# Mutating an antibody Fv against a nuclear transport factor 2 family protein

The target is a nuclear transport factor 2 family protein from Pseudonocardiaceae: MTGPDAVSVLAGFYDSYRSRNWSELAERTGPDAVWRQAASLPWAGEWKGADGFAAMMARIAECATLTVTGNRSTALGADGVLVEVDATFTARTSGRSLDTRVLELYRVRDGLVDGADAFYLDTHALAGLLAESAGPR

The starting Fv, with its heavy chain (HC) and light chain (LC) each numbered sequentially: VH: QVQLQQPGTELVKPGASVKLSCKASGYTFTRIPIHWVKQRPGQGLEWIGHIDPEDGETNYNEKFKRMATLTVDKSSSTAYMQLSSLTSEDSAVYYCARGFSSSSKNLAYWGQGTSVTVSS VL: EIQMTQTTSSLSASLGDRVTISCRASQDISIALNWYQQKPDGTVKLLIYYGVLLSSGVPSRFSGSGSGTDYSLTISNLEQEDIATYFCQQGQSEIFTFGGGTKLEIK

Predicted structure:
């Protein structure tokens, strides 16, 4: 198919997310989409479909404020996108922050987002941040 | 844009049946379940059930199972709920609604509701 | 079935106030909690999905919080258009259940 390239497909998906248009986001999501998250984090596991993506984002928001300080998308052939995310996680319990980096390997199939695997620069540091009790360290 | 259109009012006699309609537009009707919700005057919301328009499969709240029947007409993109053997306790506003996706656990879009009055 | 309780059925507040509406589930619903606004004319709108996610067009003065069995909806800087009844609803089970509602009035 010579329709929108994978980067453009993913951009449309994230535009829907930023506008909080959950129905549009669902229409841009493949029926078998899955997001996979690192096992050591509170939002670990597989999150299926558009509903799973929303649940995953809500679980992250429960634990931390995520501030994206930079990102870059690179096409991986016709069917994939590497997203390089520079992020600051601020733990809700302690108010402490970690500047870090996340790689997201997105899949695109039939013009729809099919999910992503997330890879964290330092899951140990992030898990430690989120496990800390309230108070400065 | 997603719309669910319902007639405004229905007046029925006790013991009768009524068939309420919900006409969907702005999306692919067969991809998203239609839910139905009851609200008695001045009271809260009660979930009645839902129907998958693709295959007609239904799931009902047990409280309503013996008096409510959900159907669809794919060709007109219309969902129906038939209410049988009505009593005054069935006087209520009846909403149709859908979630934002086929698997969602919410009711993102609502019809305006049909006010059903059961009186002799 | 999962019972949803909103112990406050009616609440009066002044314009500009910060208002918090509570909702409790009879068992852990794993943030599968939605908030709805019903205007006096009967119009119903989804405000919040999964406890914290705002729907399109919902002003940022609305926010949700909570986990497990205890959830809250907060309206900061209350406005006249916020006069409505607010319902929570759990989506954890196949049978959706709603809280009894909290009617918000402006003094």
């Amino acid at each position: 198919m010579t329709g929108p390239d994978a980067v453009s497909v993913l951009a449309g998906f994230y535009d829907s997310y930023r506008s909080r248009n959950w129905s549009e986001l669902a229409e841009r999501t493949g029926p078998d989409a899955v997001w996979r998250q690192a096992a050591s984090l509170p939002w670990a596991g597989e999150w299926k479909g558009a509903d799973g993506f929303a649940a995953m984002m809500a679980r992250i928001a429960e634990c931390a404020t995520l501030t994206v300080t930079g990102n870059r998308s690179t096409a991986l052939g016709a069917d994939g996108v590497l997203v390089e995310v520079d992020a600051t996680f601020t733990a809700r319990t302690s108010g402490r922050s970690l500047d870090t980096r996340v790689l997201e390997l997105y899949r695109v199939r039939d013009g729809l987002v099919d999910g992503a695997d997330a890879f964290y620069l330092d899951t140990h540091a992030l898990a430690g941040l989120l496990a800390e009790s309230a108070g400065p360290r | 844009q997603v719309q669910l259109q319902q007639p405004g009012t229905e007046l029925v006699k006790p013991g009768a049946s009524v068939k309420l309609s919900c006409k969907a537009s702005g999306y692919t009707f067969t991809r998203i379940p239609i839910h139905w919700v009851k609200q008695r005057p001045g009271q809260g919301l009660e979930w009645i059930g839902h129907i998958d328009p693709e295959d007609g499969e239904t799931n009902y709240n047990e409280k309503f199972k013996r008096m409510a029947t959900l159907t669809v007409d794919k060709s007109s993109s219309t969902a129906y709920m038939q209410l049988s053997s009505l009593t005054s306790e069935d006087s209520a506003v009846y909403y149709c609604a859908r979630g934002f996706s086929s698997s969602s656990k919410n009711l993102a879009y609502w019809g305006q509701g049909t006010s059903v009055t059961v009186s002799s | 079935e999962i019972q949803m309780t909103q112990t406050t059925s009616s609440l009066s507040a002044s314009l500009g106030d910060r208002v918090t509406i509570s909702c409790r589930a009879s068992q852990d619903i794993s943030i599968a909690l939605n908030w709805y606004q019903q205007k006096p004319d009967g119009t119903v709108k989804l405000l919040i999905y999964y406890g914290v996610l705002l729907s399109s067009g919902v002003p940022s003065r609305f926010s949700g919080s909570g986990s497990g069995t205890d959830y809250s909806l907060t309206i900061s800087n209350l406005e006249q258009e916020d006069i409505a009844t607010y319902f929570c609803q759990q989506g954890q089970s196949e049978i959706f259940t709603f809280g009894g509602g909290t009617k918000l009035e402006i003094k």

All structures and effects on binding described here are computed predictions, not measurements.

## LC Val52Pro/Ser55Asn

Q: How does the starting design respond to LC Val52Pro/Ser55Asn in CDR-L2?

A: Predicted affinity falls sharply. LC Val52 originally rests against target Ala58, while LC Ser55 only grazes target Arg20 and Trp22. The variant cannot be placed reliably on the target. Proline may distort the loop, but the two mutations are not tested separately. The starting Fv remains the working design.

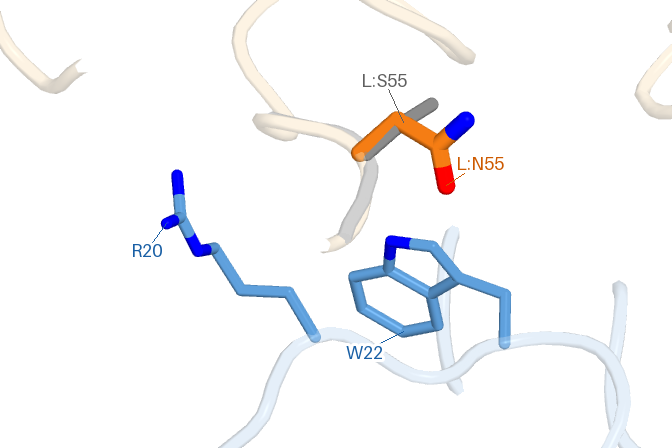
LC Ser55Asn is overlaid on the earlier pose, with the old side chain in gray, the new one in orange, and target Arg20 and Trp22 in blue. In every panel, a dashed line is a polar contact in that particular model; the description keeps to bonds found in a majority of the models.

## LC Leu54Ile

Q: What does LC Leu54Ile, a swap between isomers in CDR-L2, do?

A: Computed binding is essentially unchanged. Isoleucine keeps the backbone hydrogen bond to target Trp22 but loses leucine's packing against target Arg20. LC Val58 also loses its backbone hydrogen bond to that arginine, while LC Ser56 now leans on it, perhaps compensating. Leucine stays.

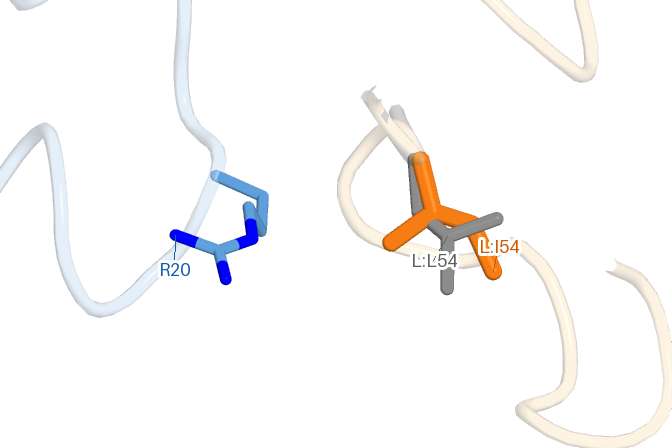
LC Leu54Ile is shown beside target Arg20.

## LC Ser30Asp/Ile31Leu

Q: How does the CDR-L1 variant LC Ser30Asp/Ile31Leu fare?

A: It scores above the working design. LC Ser30 hardly reaches target Arg59, whereas the negatively charged aspartate forms a salt bridge with it. LC Ile31 lies against target Ala58, and leucine extends that contact to target Arg59 and Glu62. Charge pairing and broader packing may both contribute, though their shares cannot be separated. Both mutations are carried forward.

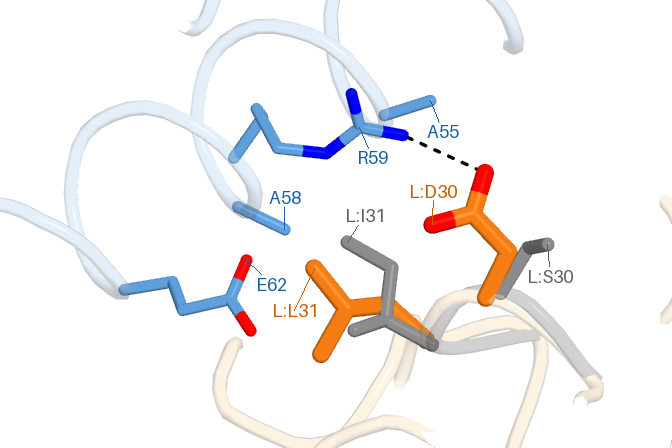
LC Ser30Asp/Ile31Leu appears with target Ala55, Ala58, Arg59 and Glu62.

## HC Ser103Asn

Q: What follows from HC Ser103Asn in CDR-H3?

A: The variant scores level with the working design. Serine and asparagine both only brush target Asp51, so the larger polar group seems to add nothing useful. The mutation is not kept.

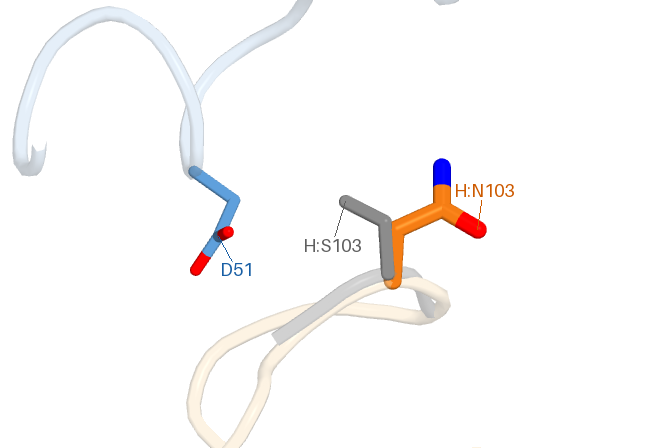
HC Ser103Asn is drawn near target Asp51.

## HC Phe100Leu/LC Leu53Phe

Q: What happens when HC Phe100Leu/LC Leu53Phe removes a ring from CDR-H3 and adds one to CDR-L2?

A: The pair is strongly disfavored by the calculation. In the working design, HC Phe100 sits against target Trp22 and Ser23, and LC Leu53 against target Trp22, Ala54 and Ala58. No trustworthy pose emerges for the variant. Both mutations reshape the hydrophobic surface that meets the tryptophan, and either could spoil the fit. Both are discarded.

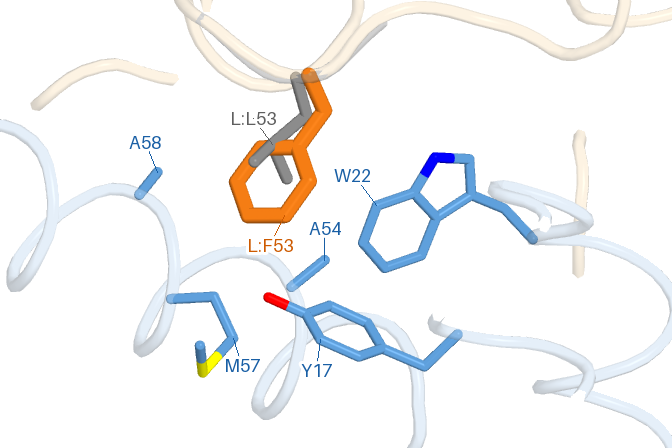
LC Leu53Phe is laid onto the earlier pose among target Tyr17, Trp22, Ala54, Met57 and Ala58.

## LC Tyr50Asn

Q: How does LC Tyr50Asn, trading a CDR-L2 ring for a small amide, compare?

A: Computed binding goes down. Tyrosine hydrogen-bonds to target Asp51 and lies across target Asp51, Ala54, Ala55 and Ala58, all of which asparagine scarcely reaches. HC Ser101, HC Ser103 and the backbone of HC Ser104 gain hydrogen bonds to the same aspartate, but these apparently cannot replace a ring covering an alanine-rich helix face. Tyrosine is retained.

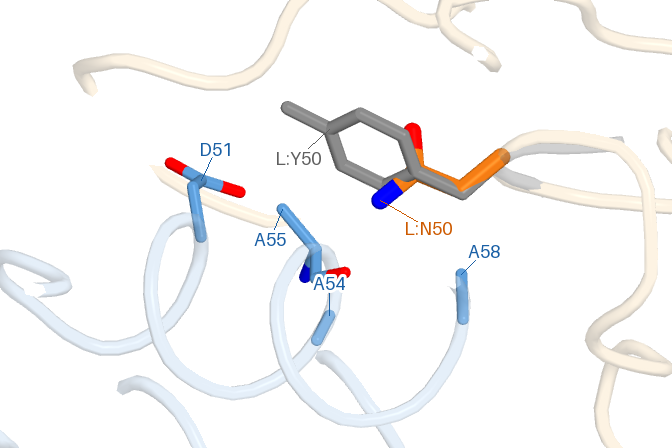
LC Tyr50Asn is shown with target Asp51, Ala54, Ala55 and Ala58.

## HC Ser104His

Q: What is the effect of HC Ser104His in CDR-H3?

A: Predicted affinity holds about steady. Serine has only a glancing contact with target Asp51, and histidine finds no consistent partner on the target. Little seems to be lost or gained, and the working design keeps serine.

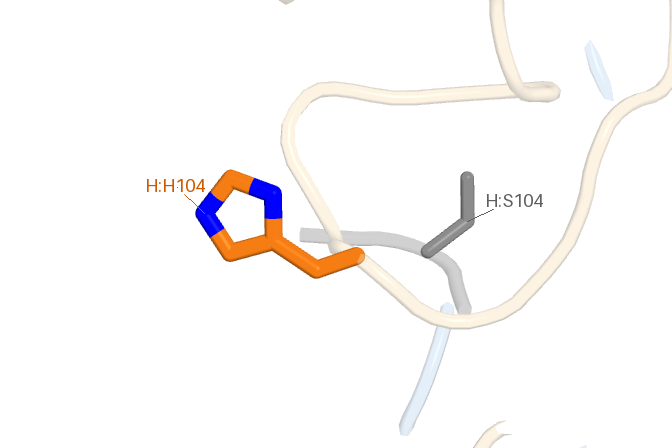
HC Ser104His is shown with the old binder laid onto the new pose and no target residue close enough to draw.

## HC Ser104Gly

Q: What if HC Ser104Gly removes that side chain altogether?

A: The mutation is computed to be roughly neutral. Glycine, like serine, just skims target Asp51. Elsewhere, LC Leu31 loses its contact with target Glu62 at no evident cost. Together with the histidine variant, this suggests that the side chain at HC 104 matters little. Serine stays.

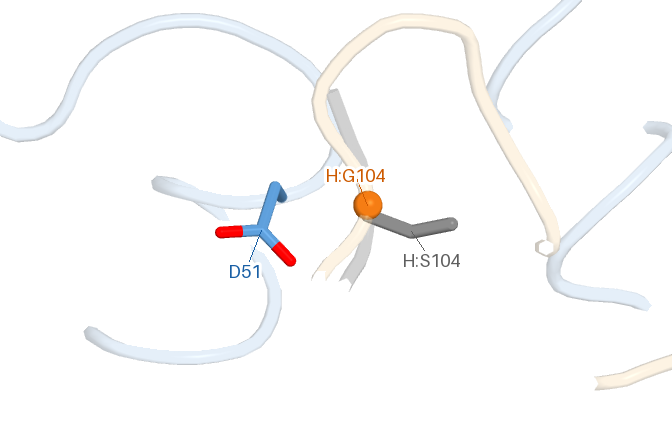
HC Ser104Gly appears near target Asp51.

## LC Leu54Ser

Q: How does a small polar residue in CDR-L2, LC Leu54Ser, perform?

A: It scores about the same as the working design. As with isoleucine, packing against target Arg20 disappears, along with the backbone hydrogen bond from LC Val58 to that residue. The backbone hydrogen bond to target Trp22 survives. Such a bond needs no particular side chain, which may explain why both replacements are tolerated. The variant is not adopted.

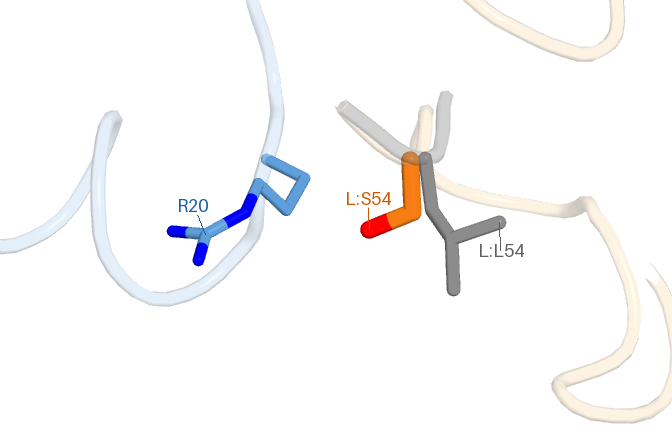
LC Leu54Ser is drawn next to target Arg20.

## LC Asp30Trp

Q: What comes of placing a large aromatic residue in CDR-L1 with LC Asp30Trp?

A: Computed binding goes down steeply. The mutation removes the carboxylate that pairs with target Arg59, and the variant's position on the target becomes uncertain. Charge loss may not be the whole explanation, since the starting design has a defined pose with neutral serine here. The bulk of tryptophan probably adds to the penalty. Aspartate is kept.

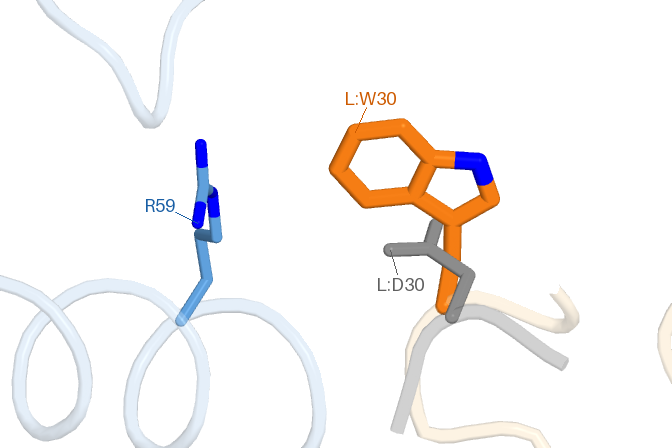
LC Asp30Trp is shown with target Arg59.

## LC Val52Trp

Q: And what comes of placing the same residue in CDR-L2 with LC Val52Trp?

A: Predicted affinity rises. Valine contacts target Ala58, whereas tryptophan reaches target Ala61 and Glu62, a turn farther along the helix, and target Arg92 in a loop. The broad indole plausibly buries more surface, including the nonpolar stretches of the glutamate and arginine side chains. This variant becomes the working design.

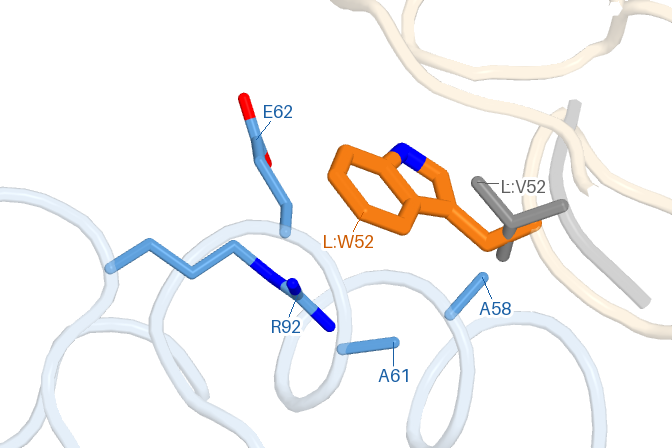
LC Val52Trp appears among target Ala58, Ala61, Glu62 and Arg92.

## HC Ser103Asn with LC Trp52 in place

Q: How does HC Ser103Asn fare now that the working design carries LC Trp52?

A: The calculation again shows no real preference. Either side chain makes only marginal contact with target Asp51, so this position seems peripheral in both backgrounds. The working design is unchanged.

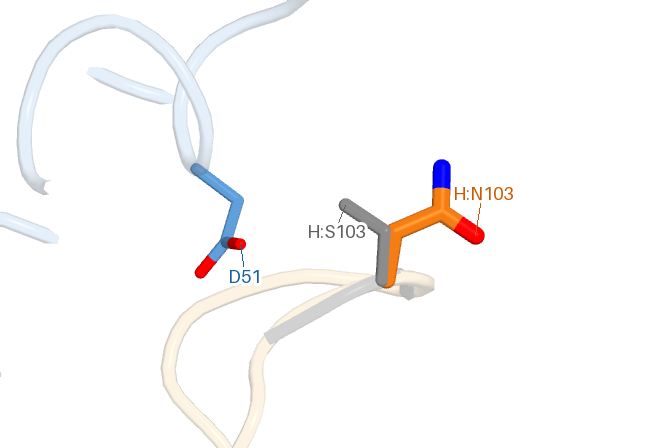
HC Ser103Asn is shown alongside target Asp51.

## HC Asn106Gly/LC Trp52Pro

Q: What is the result of HC Asn106Gly/LC Trp52Pro, in CDR-H3 and CDR-L2?

A: The variant scores far below the working design. HC 106 has no lasting target contact as either residue. At LC 52, proline gives up target Ala61, Glu62 and Arg92 and meets target Ala58 instead. Nearby, LC Tyr50 loses its hydrogen bond to target Asp51 and its packing against target Asp51 and Ala54. HC Ser101, HC Ser103 and the HC Ser104 backbone hydrogen-bond to that aspartate, as they do in LC Tyr50Asn.

Both variants with proline at LC 52 fare very poorly, which suggests that it disturbs CDR-L2, although each carries a second mutation. Neither change is carried forward.

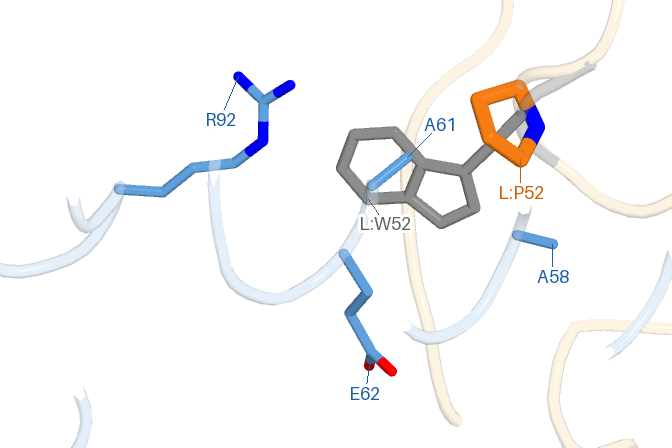
LC Trp52Pro is drawn with target Ala58, Ala61, Glu62 and Arg92.

## HC Phe100Glu

Q: How does the design respond when HC Phe100Glu puts a negative charge in CDR-H3?

A: The mutation is computed to be highly unfavorable. Phenylalanine nestles against target Trp22 and Ser23, and with glutamate no dependable pose is found. A carboxylate is costly to remove from water and is probably a poor substitute for a nonpolar ring beside tryptophan. Phenylalanine stays.

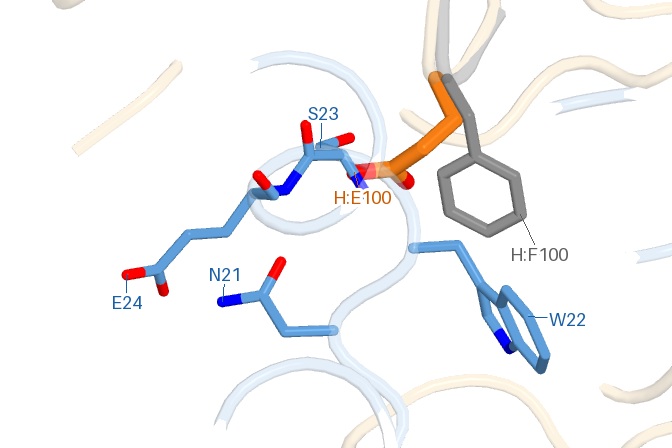
HC Phe100Glu is overlaid on the earlier pose near target Asn21, Trp22, Ser23 and Glu24.

## LC Leu53Tyr

Q: What does LC Leu53Tyr do in CDR-L2?

A: Predicted affinity falls by a wide margin. In the working design, leucine fits among target Trp22, Ala54, Met57 and Ala58. The tyrosine variant has no reliable placement, so its contacts are unknown. A longer, rigid ring may not fit this hydrophobic recess, an inference that also agrees with the variant containing LC Leu53Phe. Leucine is retained.

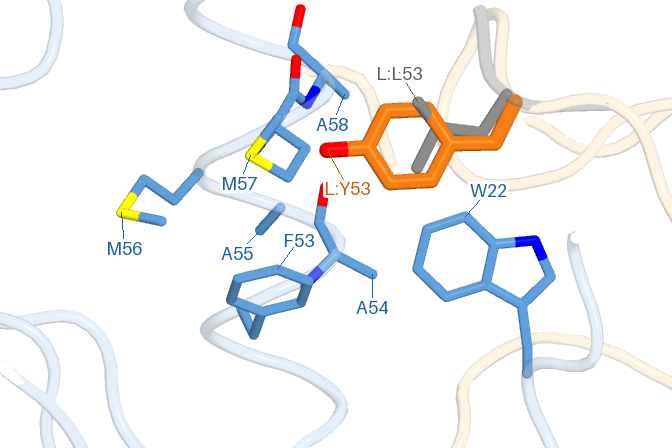
LC Leu53Tyr is laid onto the earlier pose, with target residues including Trp22, Ala54, Met57 and Ala58.

## LC Tyr49Phe

Q: What happens when LC Tyr49Phe removes a hydroxyl from a framework residue?

A: Computed binding goes up. The ring stays against target Trp22 and Ala54, while the hydrogen bond to target Asp51 is lost. LC Ser56 also exchanges its backbone-to-backbone hydrogen bond with target Arg20 for one from its side chain to that residue's backbone. These contacts do not clearly explain the gain. Possibly the hydroxyl costs more to bury than its bond returns, since LC Tyr50 already engages the aspartate. The mutation is kept.

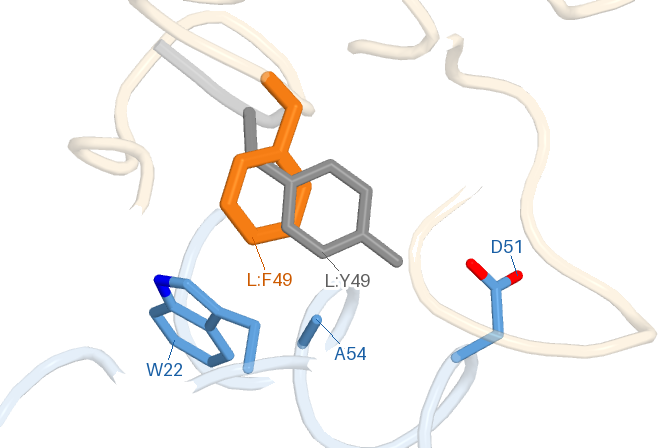
LC Tyr49Phe is shown with target Trp22, Asp51 and Ala54.

## The final design: LC Ser30Asp/Ile31Leu/Tyr49Phe/Val52Trp

The best design overall combines these four LC mutations with an unchanged HC, and in the calculation it scores far above the starting Fv, with a confidently predicted interface.

Final sequence: VH: QVQLQQPGTELVKPGASVKLSCKASGYTFTRIPIHWVKQRPGQGLEWIGHIDPEDGETNYNEKFKRMATLTVDKSSSTAYMQLSSLTSEDSAVYYCARGFSSSSKNLAYWGQGTSVTVSS VL: EIQMTQTTSSLSASLGDRVTISCRASQDIDLALNWYQQKPDGTVKLLIFYGWLLSSGVPSRFSGSGSGTDYSLTISNLEQEDIATYFCQQGQSEIFTFGGGTKLEIK

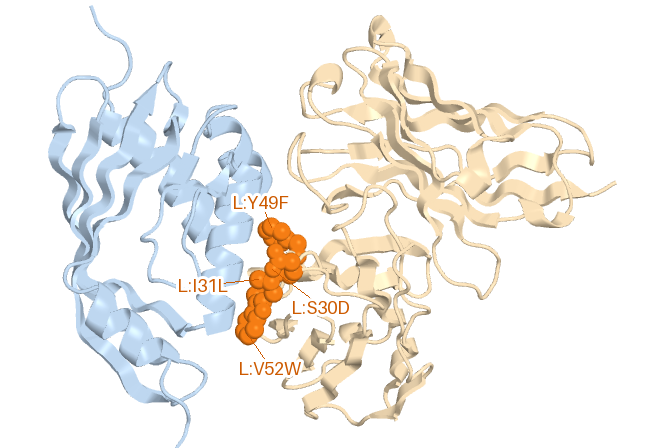
The whole final complex is shown with the target in pale blue, the binder in pale orange and the side chains that differ from the start as orange spheres.

## What this target wants from a binder

The predictions favor nonpolar coverage of target Trp22 and the helix face from target Ala54 to Ala58. Phenylalanines at HC 100 and LC 49 meet the tryptophan, leucine at LC 53 fits between it and the helix, and tyrosine at LC 50 covers the alanines while hydrogen-bonding to target Asp51.

Farther along, they favor tryptophan at LC 52, reaching target Ala61, Glu62 and Arg92, and the combination of LC Asp30 and Leu31, which offers target Arg59 an opposite charge and a packing partner. Hydrogen bonds from HC Tyr109 to target Ser23, LC Ser56 to target Arg20 and LC Ser67 to target Glu62 round out the modelled interface, though no variant mutates those positions. The substitutions tried at HC 103, HC 104 and LC 54 make little difference.

The predictions argue against a negative charge at HC 100, an aromatic ring at LC 53, tryptophan at LC 30, a small polar residue at LC 50 and, probably, proline at LC 52. They also suggest that well-fitted packing matters more here than extra hydrogen bonds to target Asp51.